# Minibinder design against a Betaproteobacteria response regulator

The target is a response regulator from Betaproteobacteria, possibly a single domain of it.

Target sequence: MSKNADAILLVEDNPDDAELTKLALSRHGLDGRVTHVSDGMQALDYLHRRNGFTNRSGSNPVLVLLDLKMPLLDGIGVLKEIKGSDLLHNIPVVVLTSSTEPSDLLRAYDAGTNAYIAKPTEFSQFLSAMKHVCEFWININQTAPQTVNATVRNTGFGDLI

Starting binder: MSEEAKEIIKQIEKRFERNVKITRERVKKNPGIKEKLRELKEGLSYALDFNAIKIIEEVLKNQ

The predicted pose of the binder on its target:
């Protein structure tokens, strides 16, 4: 349970969209792993263990689900911070957005997104998309855990120290 | 092409190669994953996850 700490970080400012995404994830058994933040600054605070997240334990999220259209710090800014960090760049990031503009798709891939999912209007399509995308990025294309034994223990992995 | 653009392309290629390596290692350890990748490719097409599709195609090349 704990490490899996393998949280799925959902970055979504619209509460209705966040609930719909959580519902889709719960249909695949993943809802207990979701940490939801409502803006890009909270996302970076979570990832870097700053401010209200300084005592966050566990490893990096196994997946970030990221909306591009957010106030303050937009999703492209969050994506660049993740992919430019030696500690974070291996986390898969899936952009999940209502935008169908080709320029948004290109900007996301240029910034390093692992996938770009335009939110379907039909919930059944959204469920299917979340199933396949999460299966690939969480269960197949996953990285080795970051070593923390030098100075830090995490549940599960720290037992090797 | 500008030096910034060259660096962006280099990073995109590096990320792709890394993801191919990760997925290829998983197939090596469990060859049954190969058939799962073929099934996922169809569902990922409906999700429009083109990056995952390209990674799978590269892993399955010469299969």
């Amino acid at each position: 349970m704990s490490k899996n700490a393998d949280a799925i970080l959902l970055v979504e400012d619209n509460p209705d969209d966040a609930e719909l995404t959580k519902l889709a994830l719960s249909r695949h058994g993943l809802d207990g792993r979701v940490t939801h933040v409502s803006d890009g600054m909270q996302a970076l605070d979570y990832l870097h263990r700053r401010n209200g997240f300084t005592n966050r334990s566990g490893s990096n999220p196994v997946l970030v689900l990221l909306d591009l259209k957010m106030p303050l710090l937009d999703g492209i800014g969050v994506l660049k911070e993740i992919k430019g960090s030696d500690l974070l760049h291996n986390i898969p990031v899936v952009v999940l957005t209502s935008s169908t503009e080709p320029s948004d798709l290109l900007r996301a891939y240029d910034a390093g997104t692992n996938a770009y999912i335009a939110k379907p209007t039909e919930f059944s399509q959204f469920l299917s998309a979340m199933k396949h995308v999460c299966e690939f990025w969480i269960n197949i294309n996953q990285t080795a855990p970051q070593t923390v034994n030098a100075t830090v223990r995490n549940t599960g992995f720290g037992d090797l120290i | 092409m500008s030096e910034e653009a060259k660096e962006i392309i280099k990073q995109i290629e590096k990320r792709f190669e890394r993801n191919v390596k990760i997925t290829r290692e998983r197939v090596k350890k469990n060859p049954g994953i190969k058939e799962k990748l073929r099934e996922l490719k169809e569902g990922l097409s409906y999700a429009l996850d083109f990056n995952a599709i390209k990674i799978i195609e590269e892993v399955l090349k010469n299969q």

All structures and effects on binding described here are computed, and however plausible, none has been measured.

Trial 1. N51D is predicted to be deleterious relative to the starting design, which stays the reference. On binder helix 3, N51 packs against target Y109 and hydrogen bonds to the backbone of N114. Aspartate makes neither interaction, resting against target N114 and W137 instead. A negative charge in place of a neutral amide may suit this spot poorly.

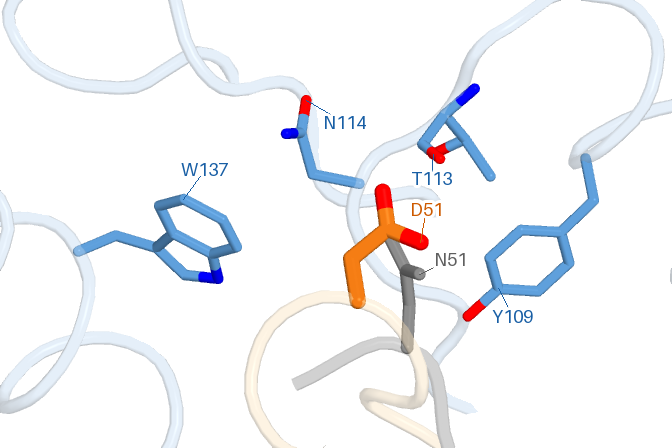
N51D near target Y109, N114 and W137, with the old side chain gray, the new one orange and target residues blue. These views use one predicted model apiece and draw its polar contacts as dashes; the discussion ignores those that don't recur across predictions.

Trial 2. With Q11R and N19Y, both on helix 1, computed binding goes up, and the variant becomes the reference. Q11 has no steady partner, whereas arginine forms a salt bridge with target D110. Y19 keeps the backbone hydrogen bond that N19 makes to target N141, and adds a hydrogen bond to N114 and packing on W137. Binder I12 also settles against target Y109 and D110. Either the charge pair or the larger aromatic side chain could explain the gain.

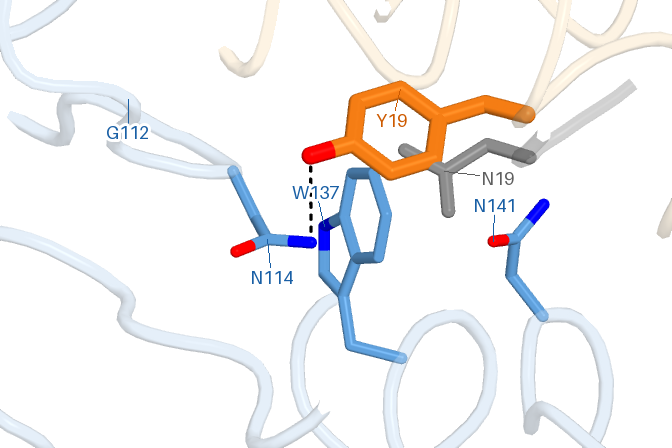
N19Y with target N114, W137 and N141.

Trial 3. N51F is predicted to be neutral and is not kept. Phenylalanine cannot hydrogen bond to the target N114 backbone, but it keeps the contact with Y109 and adds W137. Packing against two aromatic residues may make up for the missing bond.

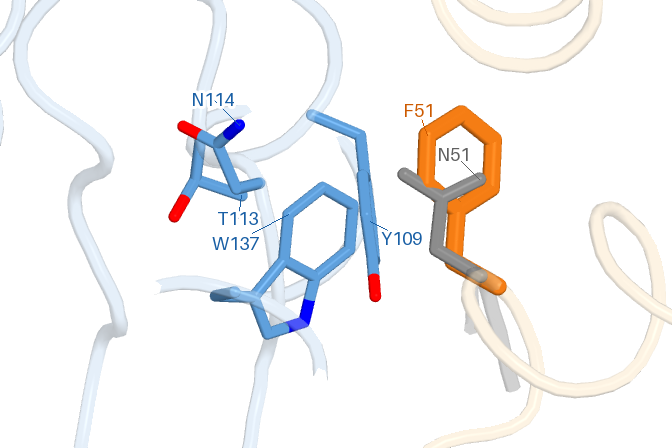
N51F with target Y109, N114 and W137.

Trial 4. R15I with Y19E is predicted to destabilize the complex strongly, so the reference stands. On helix 1, R15 hydrogen bonds to the backbone of target Y109 and D110 and lies against G112. Isoleucine has no side-chain donor and meets target H89 instead. Binder R11 and I12 also lose their contacts around target D110, while E19 retains the partners of Y19. This points toward the loss of R15, though neither edit is tested alone.

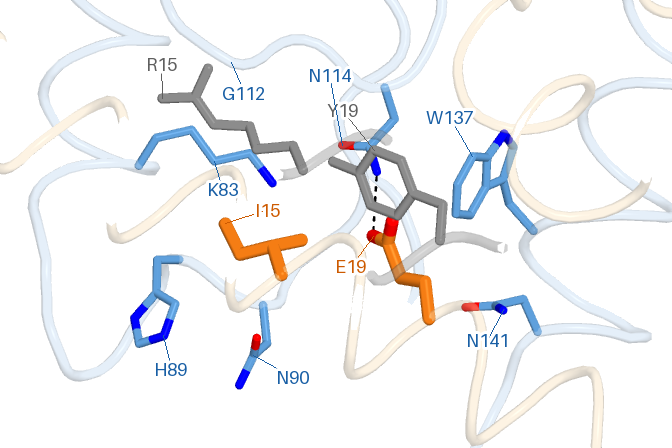
R15I and Y19E with target H89, G112, N114, W137 and N141.

Trial 5. The combination of I12Y, R18Y and L37A comes out far behind in the prediction and is dropped. In the reference, I12 on helix 1 packs on target Y109 and D110, R18 hydrogen bonds to N90, and L37 on helix 2 covers F136 and I140. The variant cannot be placed reliably on the target. Crowding at position 12 and lost hydrophobic contact at 37 are possible causes that cannot be separated here.

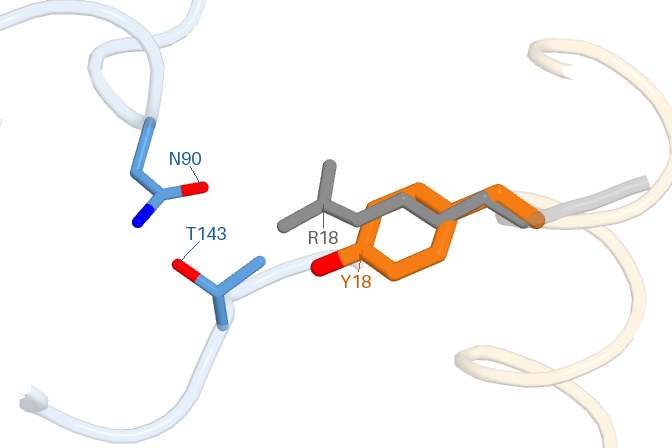
R18Y near target N90 and T143, with the variant laid onto the reference pose.

Trial 6. After I8H, R15H and I22L, all on helix 1, the binder is much less likely to bind, by the model, and the edits are discarded. H8 only grazes target D110, and L22 loosens the packing that I22 has along target N141 to T143. H15 bonds to target H89 and N90 instead of the Y109 and D110 backbone. As in trial 4, the R11 salt bridge and I12 packing disappear, suggesting that R15 helps position this helix, although the other edits may contribute.

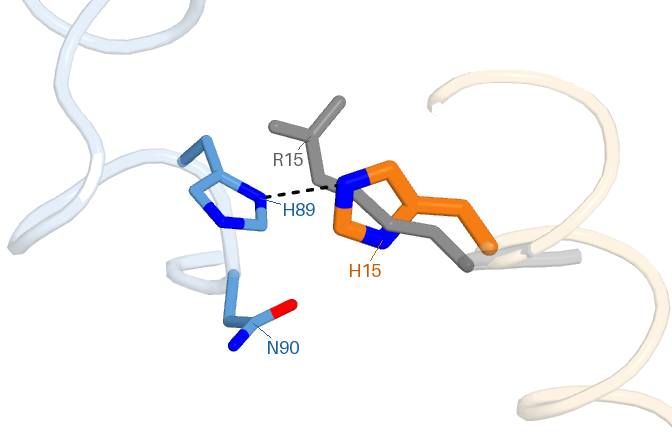
R15H with target H89 and N90, with the old binder laid onto the new pose.

Trial 7. D49M is predicted to be strongly deleterious and is not carried forward. D49, in the loop between helices 2 and 3, packs on target I117 and hydrogen bonds to W137. With methionine, no dependable binding arrangement emerges. The short carboxylate probably suits the indole NH of tryptophan in a way that a longer, nonpolar side chain cannot.

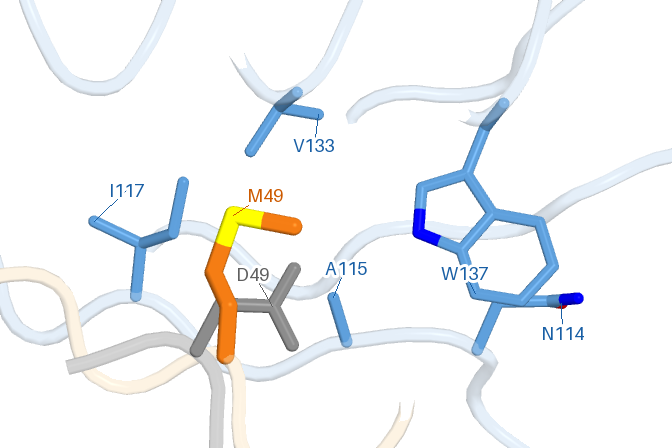
D49M with target I117, V133 and W137.

Trial 8. R26H leaves computed binding about level, and the reference keeps arginine. From helix 1, R26 hydrogen bonds to the backbone of target I140 and Q142. Histidine keeps the I140 bond and packs on that residue, so a shorter donor appears to be enough.

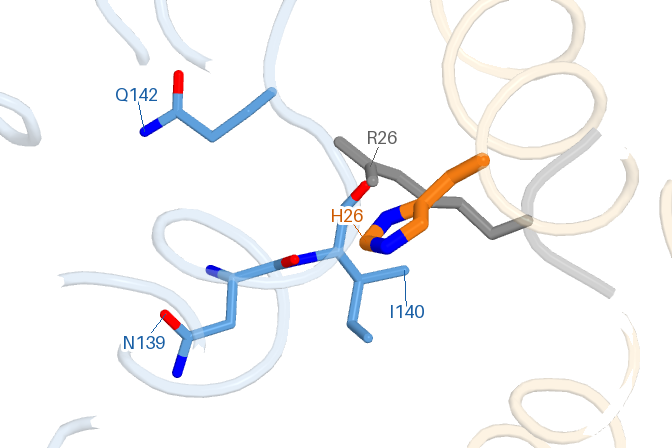
R26H with target N139, I140 and Q142.

Trial 9. Computed binding goes down sharply with R15K and L40H, and both are set aside. The model finds no convincing placement for this variant. Lysine keeps the charge of R15 but lacks the broad guanidinium group suited to bonding with the target Y109 and D110 backbone. On helix 2, histidine puts a polar ring where L40 packs against target H132, E135 and F136. Either change could be responsible.

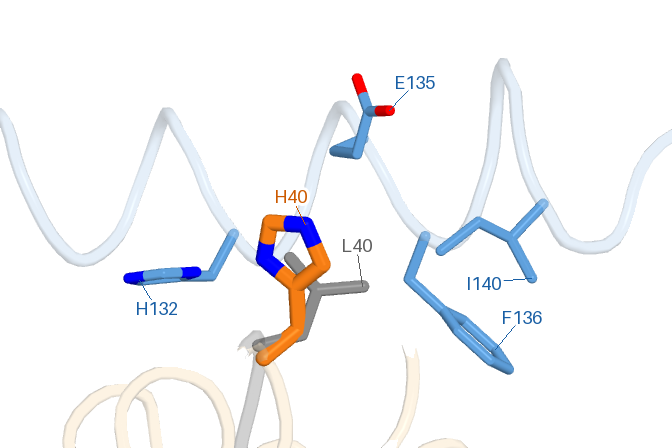
L40H with target H132, E135, F136 and I140.

Trial 10. R18E comes out even in the prediction and is not adopted. The hydrogen bond from this helix 1 position to target N90 disappears, and glutamate finds no lasting partner. Since even a charge reversal is tolerated, that bond seems to contribute little.

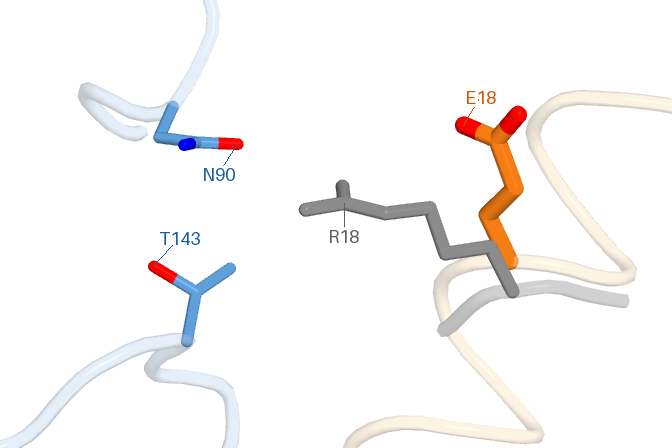
R18E near target N90 and T143.

Trial 11. I8G is predicted to be neutral, leaving the reference unchanged. I8, early in helix 1, packs on target D110, while glycine makes no steady contact. This packing is probably peripheral to the interface.

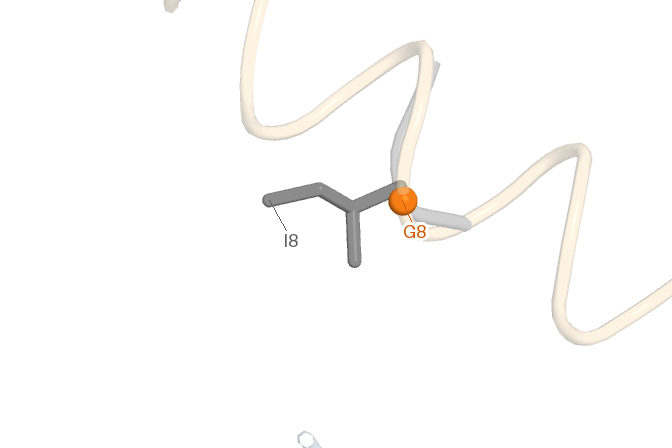
I8G, with the old binder laid onto the new pose and no target residue close enough to draw.

Trial 12. D49T is predicted to destabilize the complex greatly and is rejected. Threonine packs on target I117 and V133 but loses the hydrogen bond to W137, and binder A52 loses its contact with W137 too. Together with D49M, this suggests that nonpolar packing cannot replace the aspartate's hydrogen bond, and that even a small hydroxyl side chain is a poor substitute.

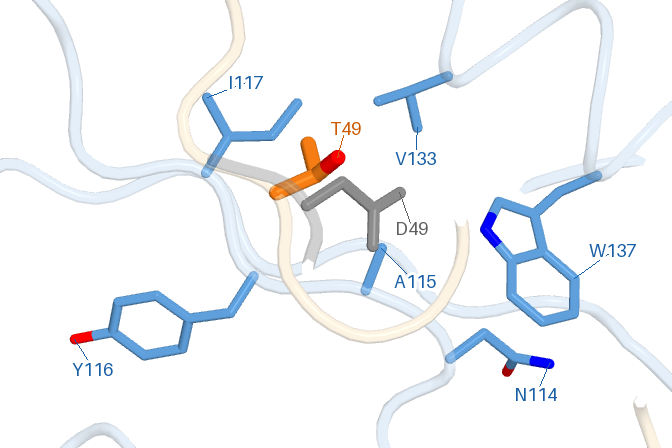
D49T with target I117, V133 and W137.

Trial 13. L48H comes out ahead in the prediction and becomes the reference. At this loop position beside binder D49, leucine and histidine alike only brush target Y116 and I117. The contacts do not explain the gain.

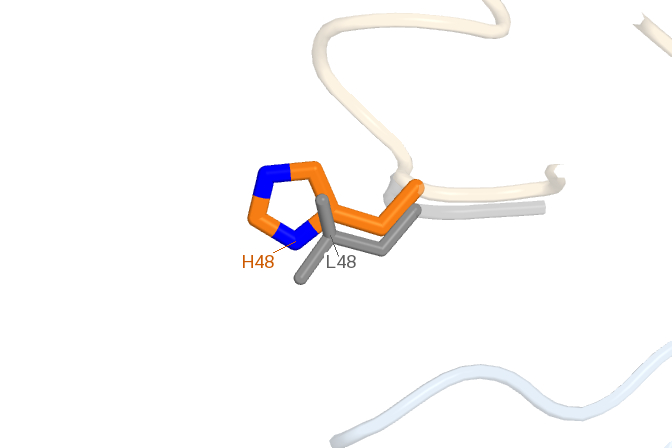
L48H, with no target residue close enough to draw.

Trial 14. With N51A, computed binding goes down, so N51 stays. Alanine still touches target Y109 but cannot bond to the N114 backbone. Taken with N51D and N51F, this suggests that the position needs either the amide's hydrogen bond or a large ring that packs on both Y109 and W137.

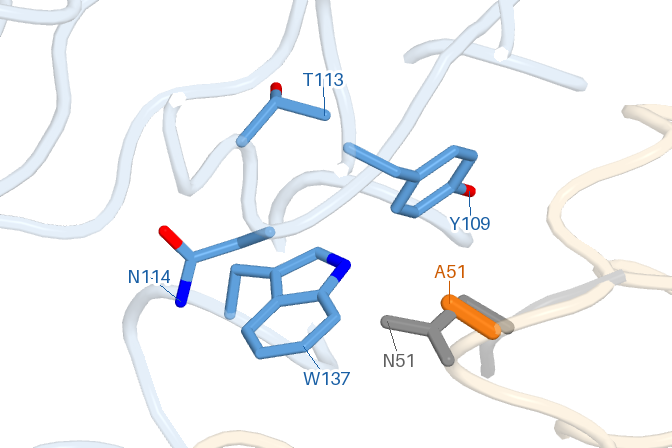
N51A with target Y109, N114 and W137.

Trial 15. K54R is predicted to be beneficial and joins the reference. Neither side chain at this helix 3 position makes steady contact with the target. Elsewhere, binder K36 gains packing on target I140, while binder I8 and I22 lose contact with L106 and Q142, respectively. These shifts offer no clear explanation.

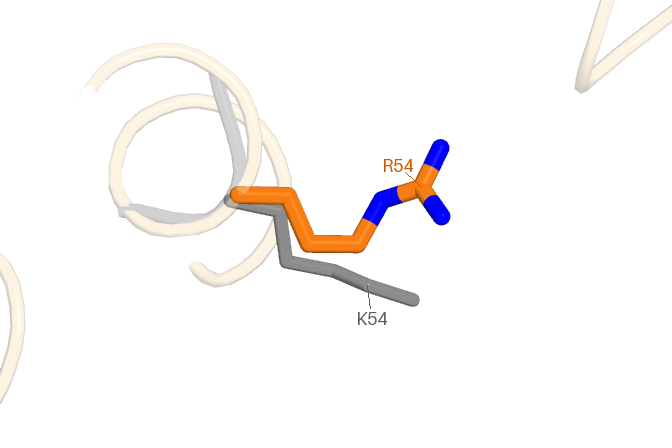
K54R, with no target residue close enough to draw.

Trial 16. K14R, L37M and I55T together are predicted to stabilize the complex, and all are carried forward. Position 14, on helix 1, has no steady target contact before or after. On helix 2, M37 keeps target I140 but gives up F136, and on helix 3, T55 keeps F136 but gives up W137. Binder N51 shifts its packing from target Y109 to W137, I22 regains Q142, and D49 leaves I117. The interface may be settling differently, but no single edit can be credited.

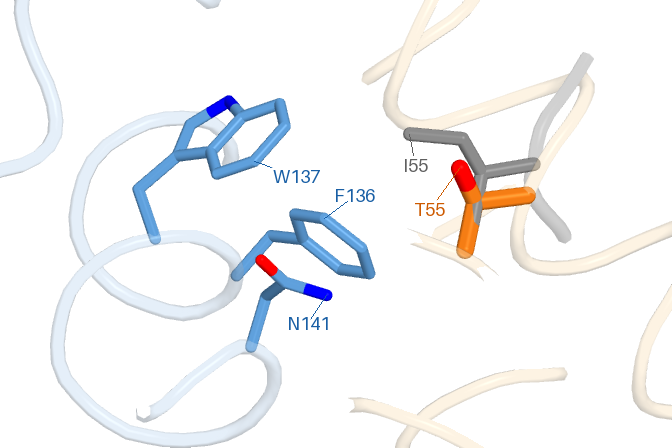
I55T with target F136, W137 and N141.

The best design overall is that of trial 16, which carries Q11R, K14R, N19Y, L37M, L48H, K54R and I55T. It comes out far ahead of the starting design in the prediction, and its interface is modelled with confidence.

Final binder: MSEEAKEIIKRIERRFERYVKITRERVKKNPGIKEKMRELKEGLSYAHDFNAIRTIEEVLKNQ

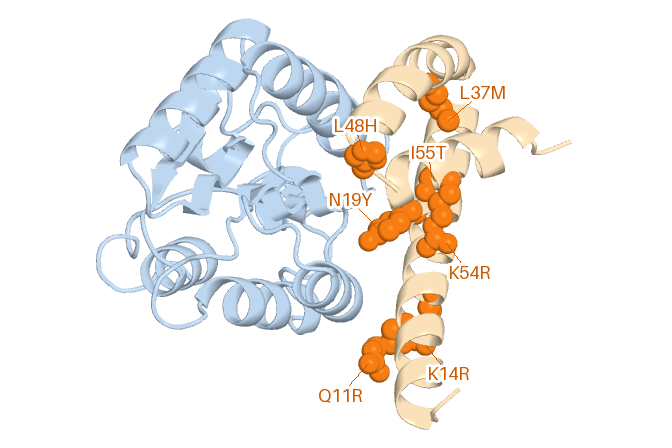
The final complex, with the target pale blue, the binder pale orange and side chains that differ from the start as orange spheres.

The predictions favor a binder that covers the target helix bearing H132, V133, F136 and W137 with mostly nonpolar side chains. Binder L40, L44, A52, T55 and I56 surround F136, with M37 on neighboring I140, although none of these is tested alone. The clearest polar preference is for aspartate at binder position 49, hydrogen bonded to target W137. Position 51 does well with asparagine bonded to the N114 backbone and tolerates phenylalanine.

Along helix 1, the predictions favor the pairing of R11, opposite target D110, with Y19, against N114 and W137. They also support keeping R15 on the Y109 and D110 backbone, since every variant replacing it falls far behind, though always with other edits present. Positions 8, 18 and 26 tolerate the single substitutions tried, and H48 and R54 are favored for reasons the contacts do not reveal. The edits to avoid, by the model, are methionine or threonine at 49, aspartate or alanine at 51 and, less certainly, replacing R15 or making position 40 polar.